Q: The target is a PD-(D/E)XK nuclease domain-containing protein from Erysipelotrichales: KESGEGRFDIALVPRRITRECIILECKHSKSVGTLIQDSQIAADQIVQKGYREIFIRQGYPQVLGYGISFYRKQCYITKCKD

The starting design is an 87-residue minibinder: LDLILPMNSPYINAEVTVEAPDEYKEEFLKIALEFLKKQGDAASDENLKEKKLKKELLKEIKKFIKKLKKLAKKSGKVKVTEKIEVN

Here is the predicted structure of the unmutated complex.
Amino acid sequence: KESGEGRFDIALVPRRITRECIILECKHSKSVGTLIQDSQIAADQIVQKGYREIFIRQGYPQVLGYGISFYRKQCYITKCKD
Amino acid sequence: LDLILPMNSPYINAEVTVEAPDEYKEEFLKIALEFLKKQGDAASDENLKEKKLKKELLKEIKKFIKKLKKLAKKSGKVKVTEKIEVN
């Protein structure tokens, strides 16, 4: 049942279960003025949609999430709270 | 290391999975982030009409997959699986 739910943009899943997974969610800003806010929105989507839980259920003890926003040549990254 | 990229847009639904040794992590991350930036650049170009935008997005995902498959051939240790639907 994933109707209406998005998917993460990229997941890096190590073969060794003792290492961290990394989830990225990207958002493109319409101006430099919203760059930071858009990265925060992307990071919040990782948390709200429960993307990290997919891999936690598989046994990975640490799953890191990053929301990334782009505007032209600039980007901003917000790390998800634990 | 598995890299999983599920792409969903009004124009293209795609899923790309890469199975690789962990030492390739940085290389795949670099390729994937470059692709996402290029995809967003095309989507942000106000001069691209819908048909041109769809064509440009498809071009970028094909280029991305080609880069991944080139690395797979060179390394012999990387497996790339993709499914692409154009709407």
């Amino acid at each position: 049942k994933e109707s209406g739910e998005g998917r993460f943009d990229i997941a890096l899943v190590p073969r060794r279960i003792t290492r961290e997974c990394i989830i990225l969610e990207c958002k493109h800003s319409k101006s430099v003025g919203t760059l930071i806010q858009d990265s925060q929105i992307a990071a919040d989507q990782i948390v709200q949609k429960g993307y990290r839980e997919i891999f936690i259920r598989q046994g990975y003890p640490q799953v890191l999430g990053y929301g990334i926003s782009f505007y032209r040549k600039q980007c901003y990254i917000t790390k998800c709270k634990d | 290391l598995d890299l999983i990229l599920p792409m969903n847009s009004p124009y293209i639904n795609a899923e790309v999975t890469v199975e690789a040794p962990d030492e390739y992590k940085e290389e795949f991350l670099k390729i994937a982030l470059e692709f996402l930036k290029k995809q967003g650049d095309a989507a942000s170009d106000e001069n691209l009409k819908e048909k041109k935008l769809k064509k440009e997005l498809l071009k970028e995902i094909k280029k991305f997959i080609k880069k991944l498959k080139k690395l797979a051939k060179k390394s012999g240790k990387v497996k790339v699986t993709e499914k692409i639907e154009v709407n």

How does it sit on the target?

A: All structures and binding changes here come from computation on predicted interfaces, not from measurement. The binder's first strand pairs with a target strand through backbone hydrogen bonds from D2 and I4 to target V13 and A11. Binder L1 and L3 rest against target L12, L5 against target I10, and I4 and P6 against target F8. The first helix lies alongside, with L36 on target I10 and C26, and K37 on target F70.

Q: What does L36P do?

A: It is predicted to be very harmful. The leucine that meets target I10 and C26 is gone, and the binder has no reliable placement. Proline probably also distorts the helix.

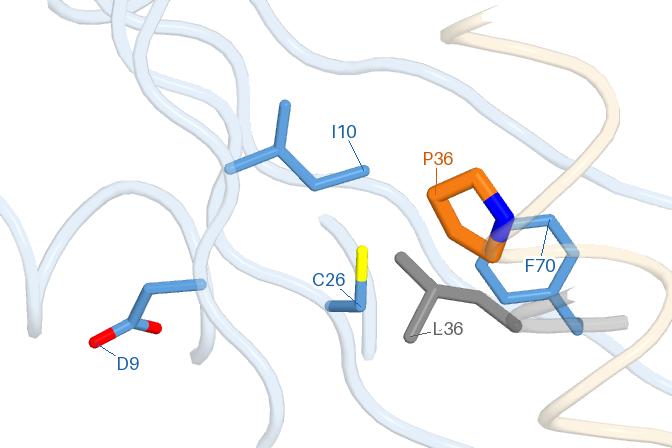
Binder L36P near target I10, C26 and F70, with the old side chain gray, the new one orange and target residues blue. In every panel, a dashed line is a polar contact in that particular model; the text follows the consensus of the predictions, so the two can differ.

Q: And A32T+L36Y+G40N, all in the first helix?

A: The combination is computed to be unfavorable. Originally, A32 and L36 cover target I10 and G40 grazes target H28. Three larger side chains may crowd this face, but their positions are uncertain.

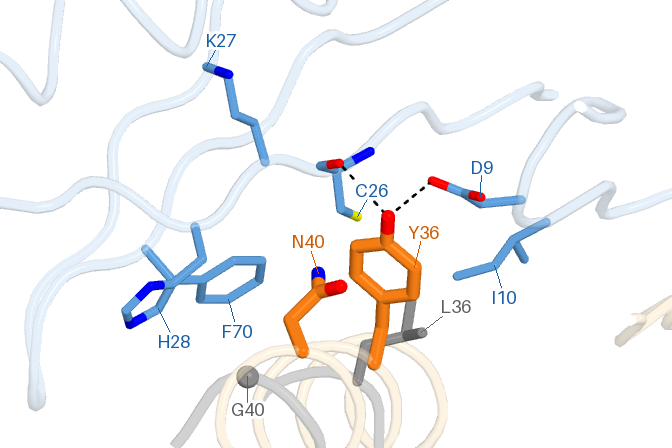
Binder L36Y+G40N near target I10, C26 and H28.

Q: What about L1S, at the start of the first strand?

A: It is far inferior by the score, with no dependable binding mode. A small polar serine presumably cannot replace leucine's hydrophobic contact with target L12.

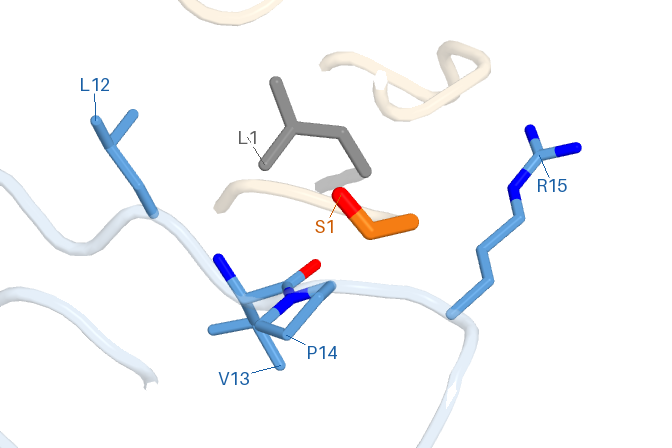
Binder L1S, overlaid on the earlier pose, near target L12 and V13.

Q: How does I4K+L5K+A20V fare?

A: It is computed to be strongly unfavorable, and its pose is unresolved. Charged lysines replace the strand's hydrophobic partners for target F8 and I10, a plausible cause. A20, in the second strand, only brushes target R15, but its share cannot be separated.

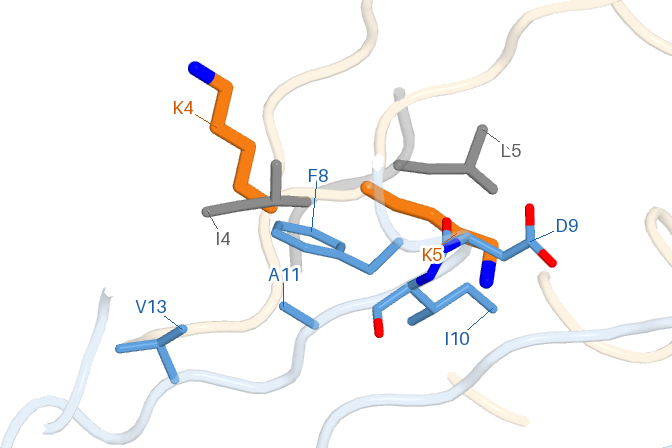
Binder I4K+L5K, overlaid on the earlier pose, near target F8 and I10.

Q: What happens with K37S?

A: It is predicted to be harmless but no gain, so the start remains the incumbent, the best design so far. Serine still touches target F70 but lacks lysine's hydrogen bond to the target R72 backbone, which seems dispensable here.

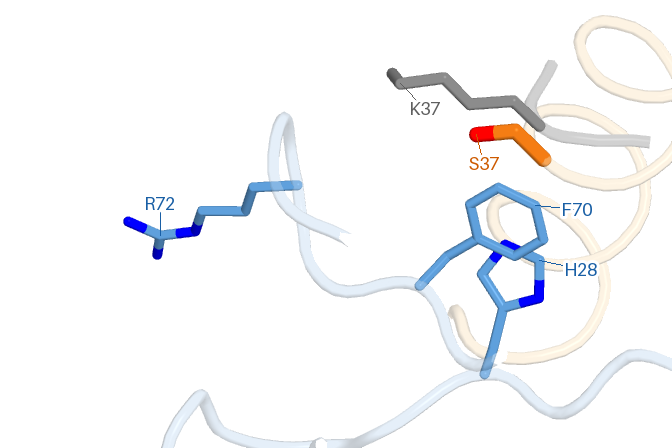
Binder K37S near target F70 and R72.

Q: And D2K, in the first strand?

A: This is predicted to be helpful and becomes the incumbent. The backbone bond to target V13 persists, and binder L33 gains contact with target I10. Lysine generally suits a strand better than aspartate does, which may steady the pairing.

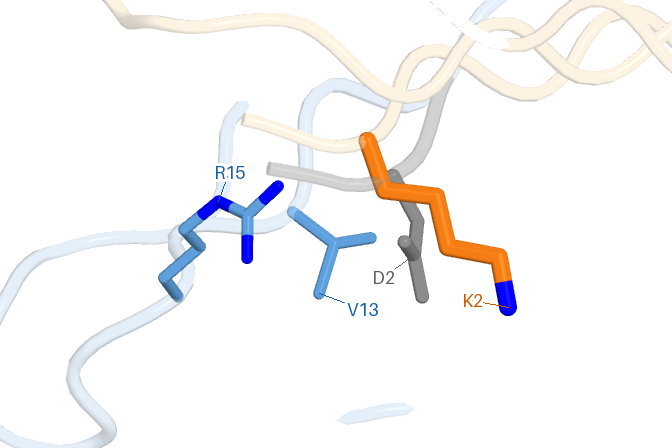
Binder D2K near target V13 and R15.

Q: With K2 in place, what does L3A+I4Y+L5Y do?

A: It is inferior to the incumbent by the score. Binder A3 hardly reaches target L12, and Y4 keeps its backbone bond but leaves target F8. Y5 meets target I10 more fully, while binder L33 loses it. The lost packing may outweigh the gain.

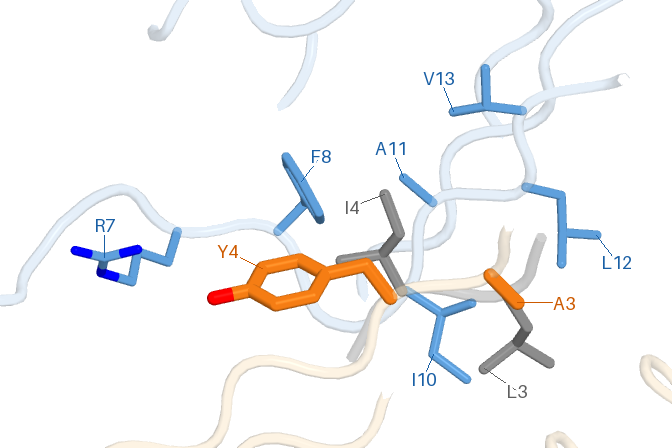
Binder L3A+I4Y near target F8, A11 and L12.

Q: What about L33F, in the first helix?

A: It is computed to be unfavorable. Phenylalanine keeps leucine's contact with target I10 and adds target L24 and I68, so the contacts do not explain the result. Touching more residues need not mean fitting better.

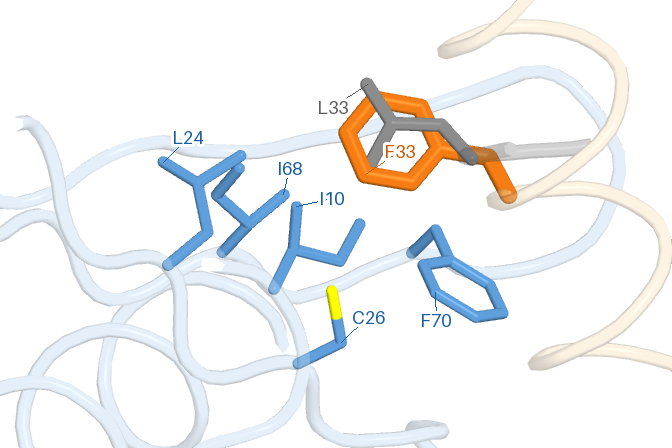
Binder L33F near target I10, L24 and I68.

Q: And L1Y+L33W+S44A?

A: This set is predicted to be very harmful, and no trustworthy complex emerges. Aromatic rings replace the leucines on target L12 and I10, while alanine replaces a helix serine that skims target H28. Excess bulk is a possible cause, though no substitution is isolated.

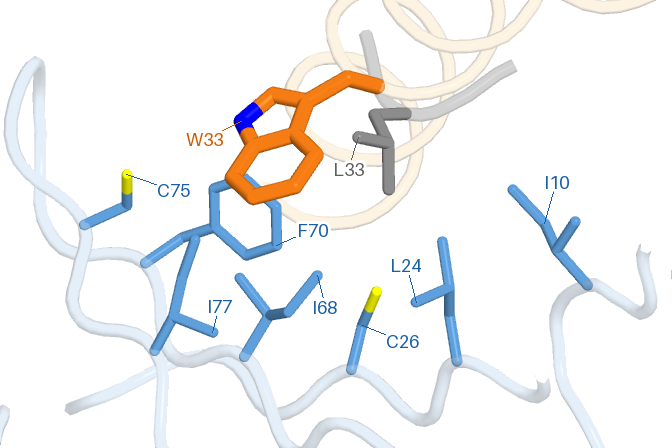
Binder L33W near target I10, L24 and I68.

Q: How does P6K compare?

A: It is about level by the score, and the incumbent stays. Proline's packing against target R7 and F8 gives way to a backbone hydrogen bond with target D9. Lysine has the backbone NH that proline lacks, and the trade appears even.

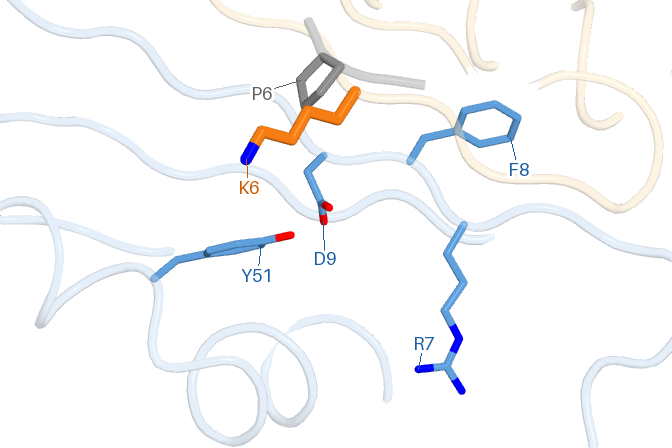
Binder P6K near target R7, F8 and D9.

Q: What does F28A do in the first helix?

A: It is computed to be favorable and joins D2K in the incumbent. Neither side chain has a lasting contact with the target, but binder D41 now lies against target H28. The effect seems indirect, perhaps through how the helix settles.

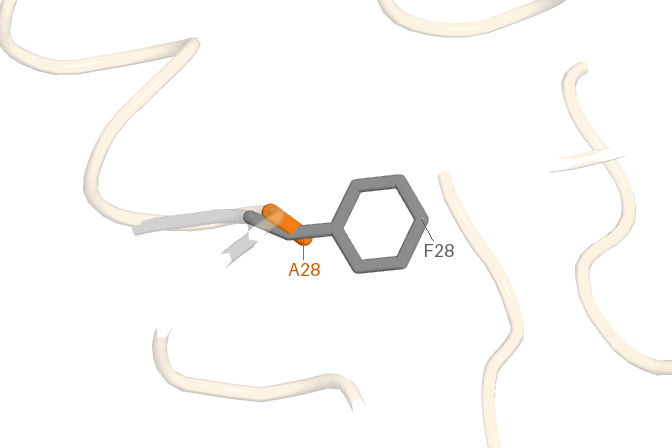
Binder F28A, with no target residue close enough to draw.

Q: And L3N on that design?

A: It is far inferior by the score, leaving the binder's placement uncertain. The incumbent's L3 covers target I10 and L12, a hydrophobic patch that probably suits a polar amide poorly.

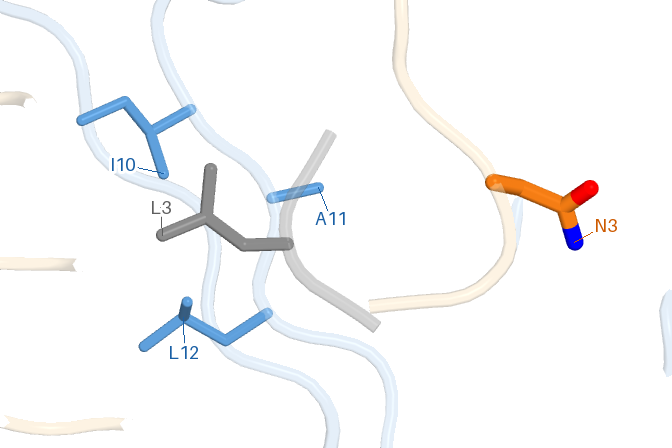
Binder L3N, overlaid on the earlier pose, near target I10 and L12.

Q: What about L36N?

A: That is predicted to be very harmful. Leucine leans on target D9 and I10, whereas asparagine meets target C26 instead, and binder L3 loses target L12. A polar group here appears to loosen both helix and strand.

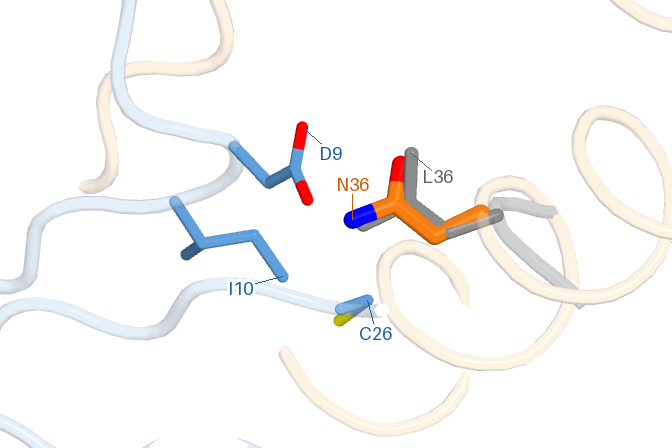
Binder L36N near target D9, I10 and C26.

Q: How does L5N+P6F+L36A fare?

A: The trial is computed to be strongly unfavorable. Binder N5 only grazes target I10, and F6 trades contact with target F8 for a backbone bond to target D9. Position 36 shifts from target D9 and I10 to F8 and C26, and binder D41 leaves target H28. Uncovering target I10 from two sides is a likely contributor.

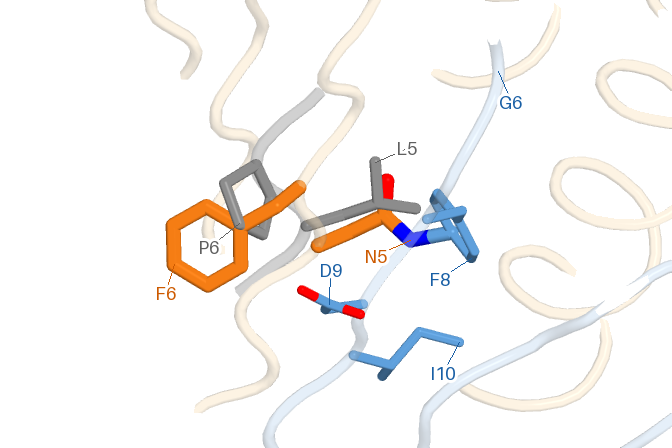
Binder L5N+P6F near target F8, D9 and I10.

Q: And K2Y+L3V+A42I?

A: It is superior by the score, and all three substitutions enter the incumbent. Binder Y2 keeps the backbone bond to target V13 and adds contact with target R15. V3 has less reach than leucine, and I42, in the helix, has no steady target partner. Elsewhere, binder E19 forms a salt bridge with target R15 and binder D22 meets target P14, while binder L29 and L33 lose packing with target I10, and K37 with target R72. The gains around target R15 may be decisive, but the credit belongs to the set.

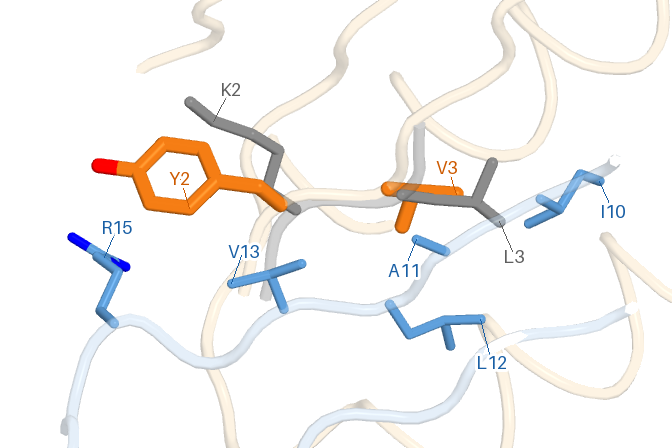
Binder K2Y+L3V near target L12, V13 and R15.

Q: What does Y2D do from there?

A: It is predicted to be harmful. The backbone bond to target V13 survives, but contact with target R15 disappears. An aromatic ring lying along that arginine seems more useful here than an opposite charge.

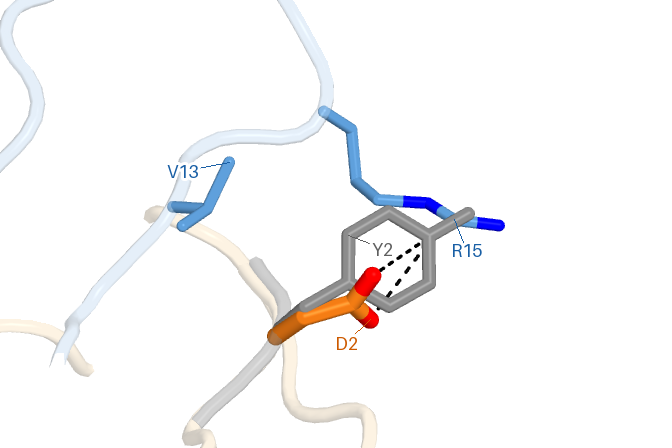
Binder Y2D near target V13 and R15.

Q: What about K37L?

A: It is computed to be strongly unfavorable. Leucine retains target F70 but loses the hydrogen bonds to target H28 and R72, and binder D41 loses its backbone bond to target H28. Since serine is tolerated in the starting design without the R72 bond, the cost may lie in this incumbent's bonds to H28, or in leucine's shape.

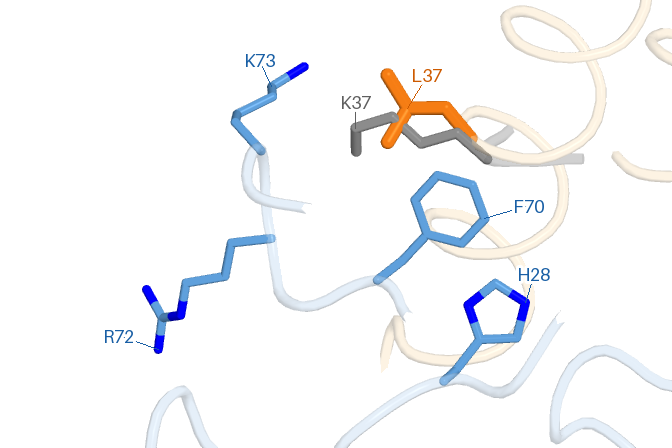
Binder K37L near target H28, F70 and R72.

Q: And L36G?

A: This variant is inferior by the score. Leucine spans target D9, I10, L24, C26 and F70, while glycine merely brushes the last two. Binder L5 loses target I10, and binder K37 and D41 lose backbone bonds to target H28. A new hydrogen bond and packing from binder S44 to that histidine apparently cannot compensate.

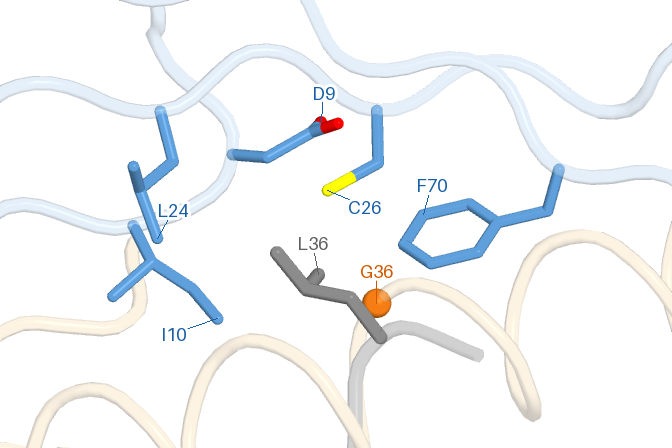
Binder L36G near target I10, L24, C26 and F70.

Q: Which design is best overall?

A: The one carrying D2Y+L3V+F28A+A42I, which is far superior to the start by the score and has a confidently predicted interface: LYVILPMNSPYINAEVTVEAPDEYKEEALKIALEFLKKQGDIASDENLKEKKLKKELLKEIKKFIKKLKKLAKKSGKVKVTEKIEVN

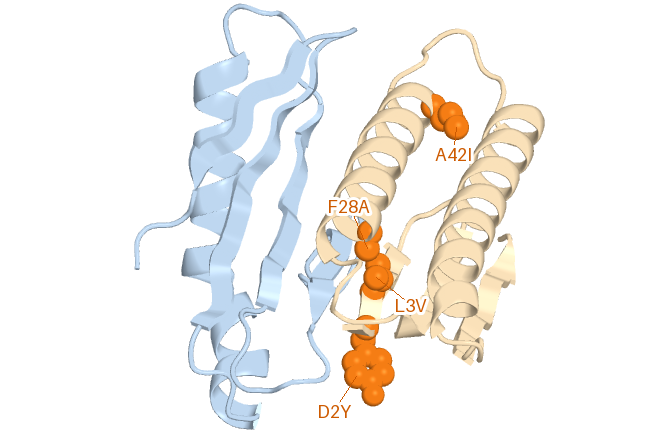
The whole final complex, with the target pale blue, the binder pale orange and side chains that differ from the start as orange spheres.

Q: What does this target want from a binder?

A: The predictions favor a strand paired with target A11 and V13, beside a helix that helps cover the hydrophobic face around target I10 and L12. Binder positions 1 and 36 favor leucine, and 3 an aliphatic residue such as leucine or valine. I4 and L5 are best kept, although their substitutions appear only in combinations.

At the edges, the predictions favor binder Y2 and E19 against target R15, and binder K37 and D41 hydrogen bonding with target H28. On the binder, alanine is preferred to phenylalanine at 28, and position 6 accepts proline or lysine. They disfavor polar residues at 1, 3 or 36, proline or glycine at 36, aspartate at 2, aromatic bulk at 33 and leucine at 37.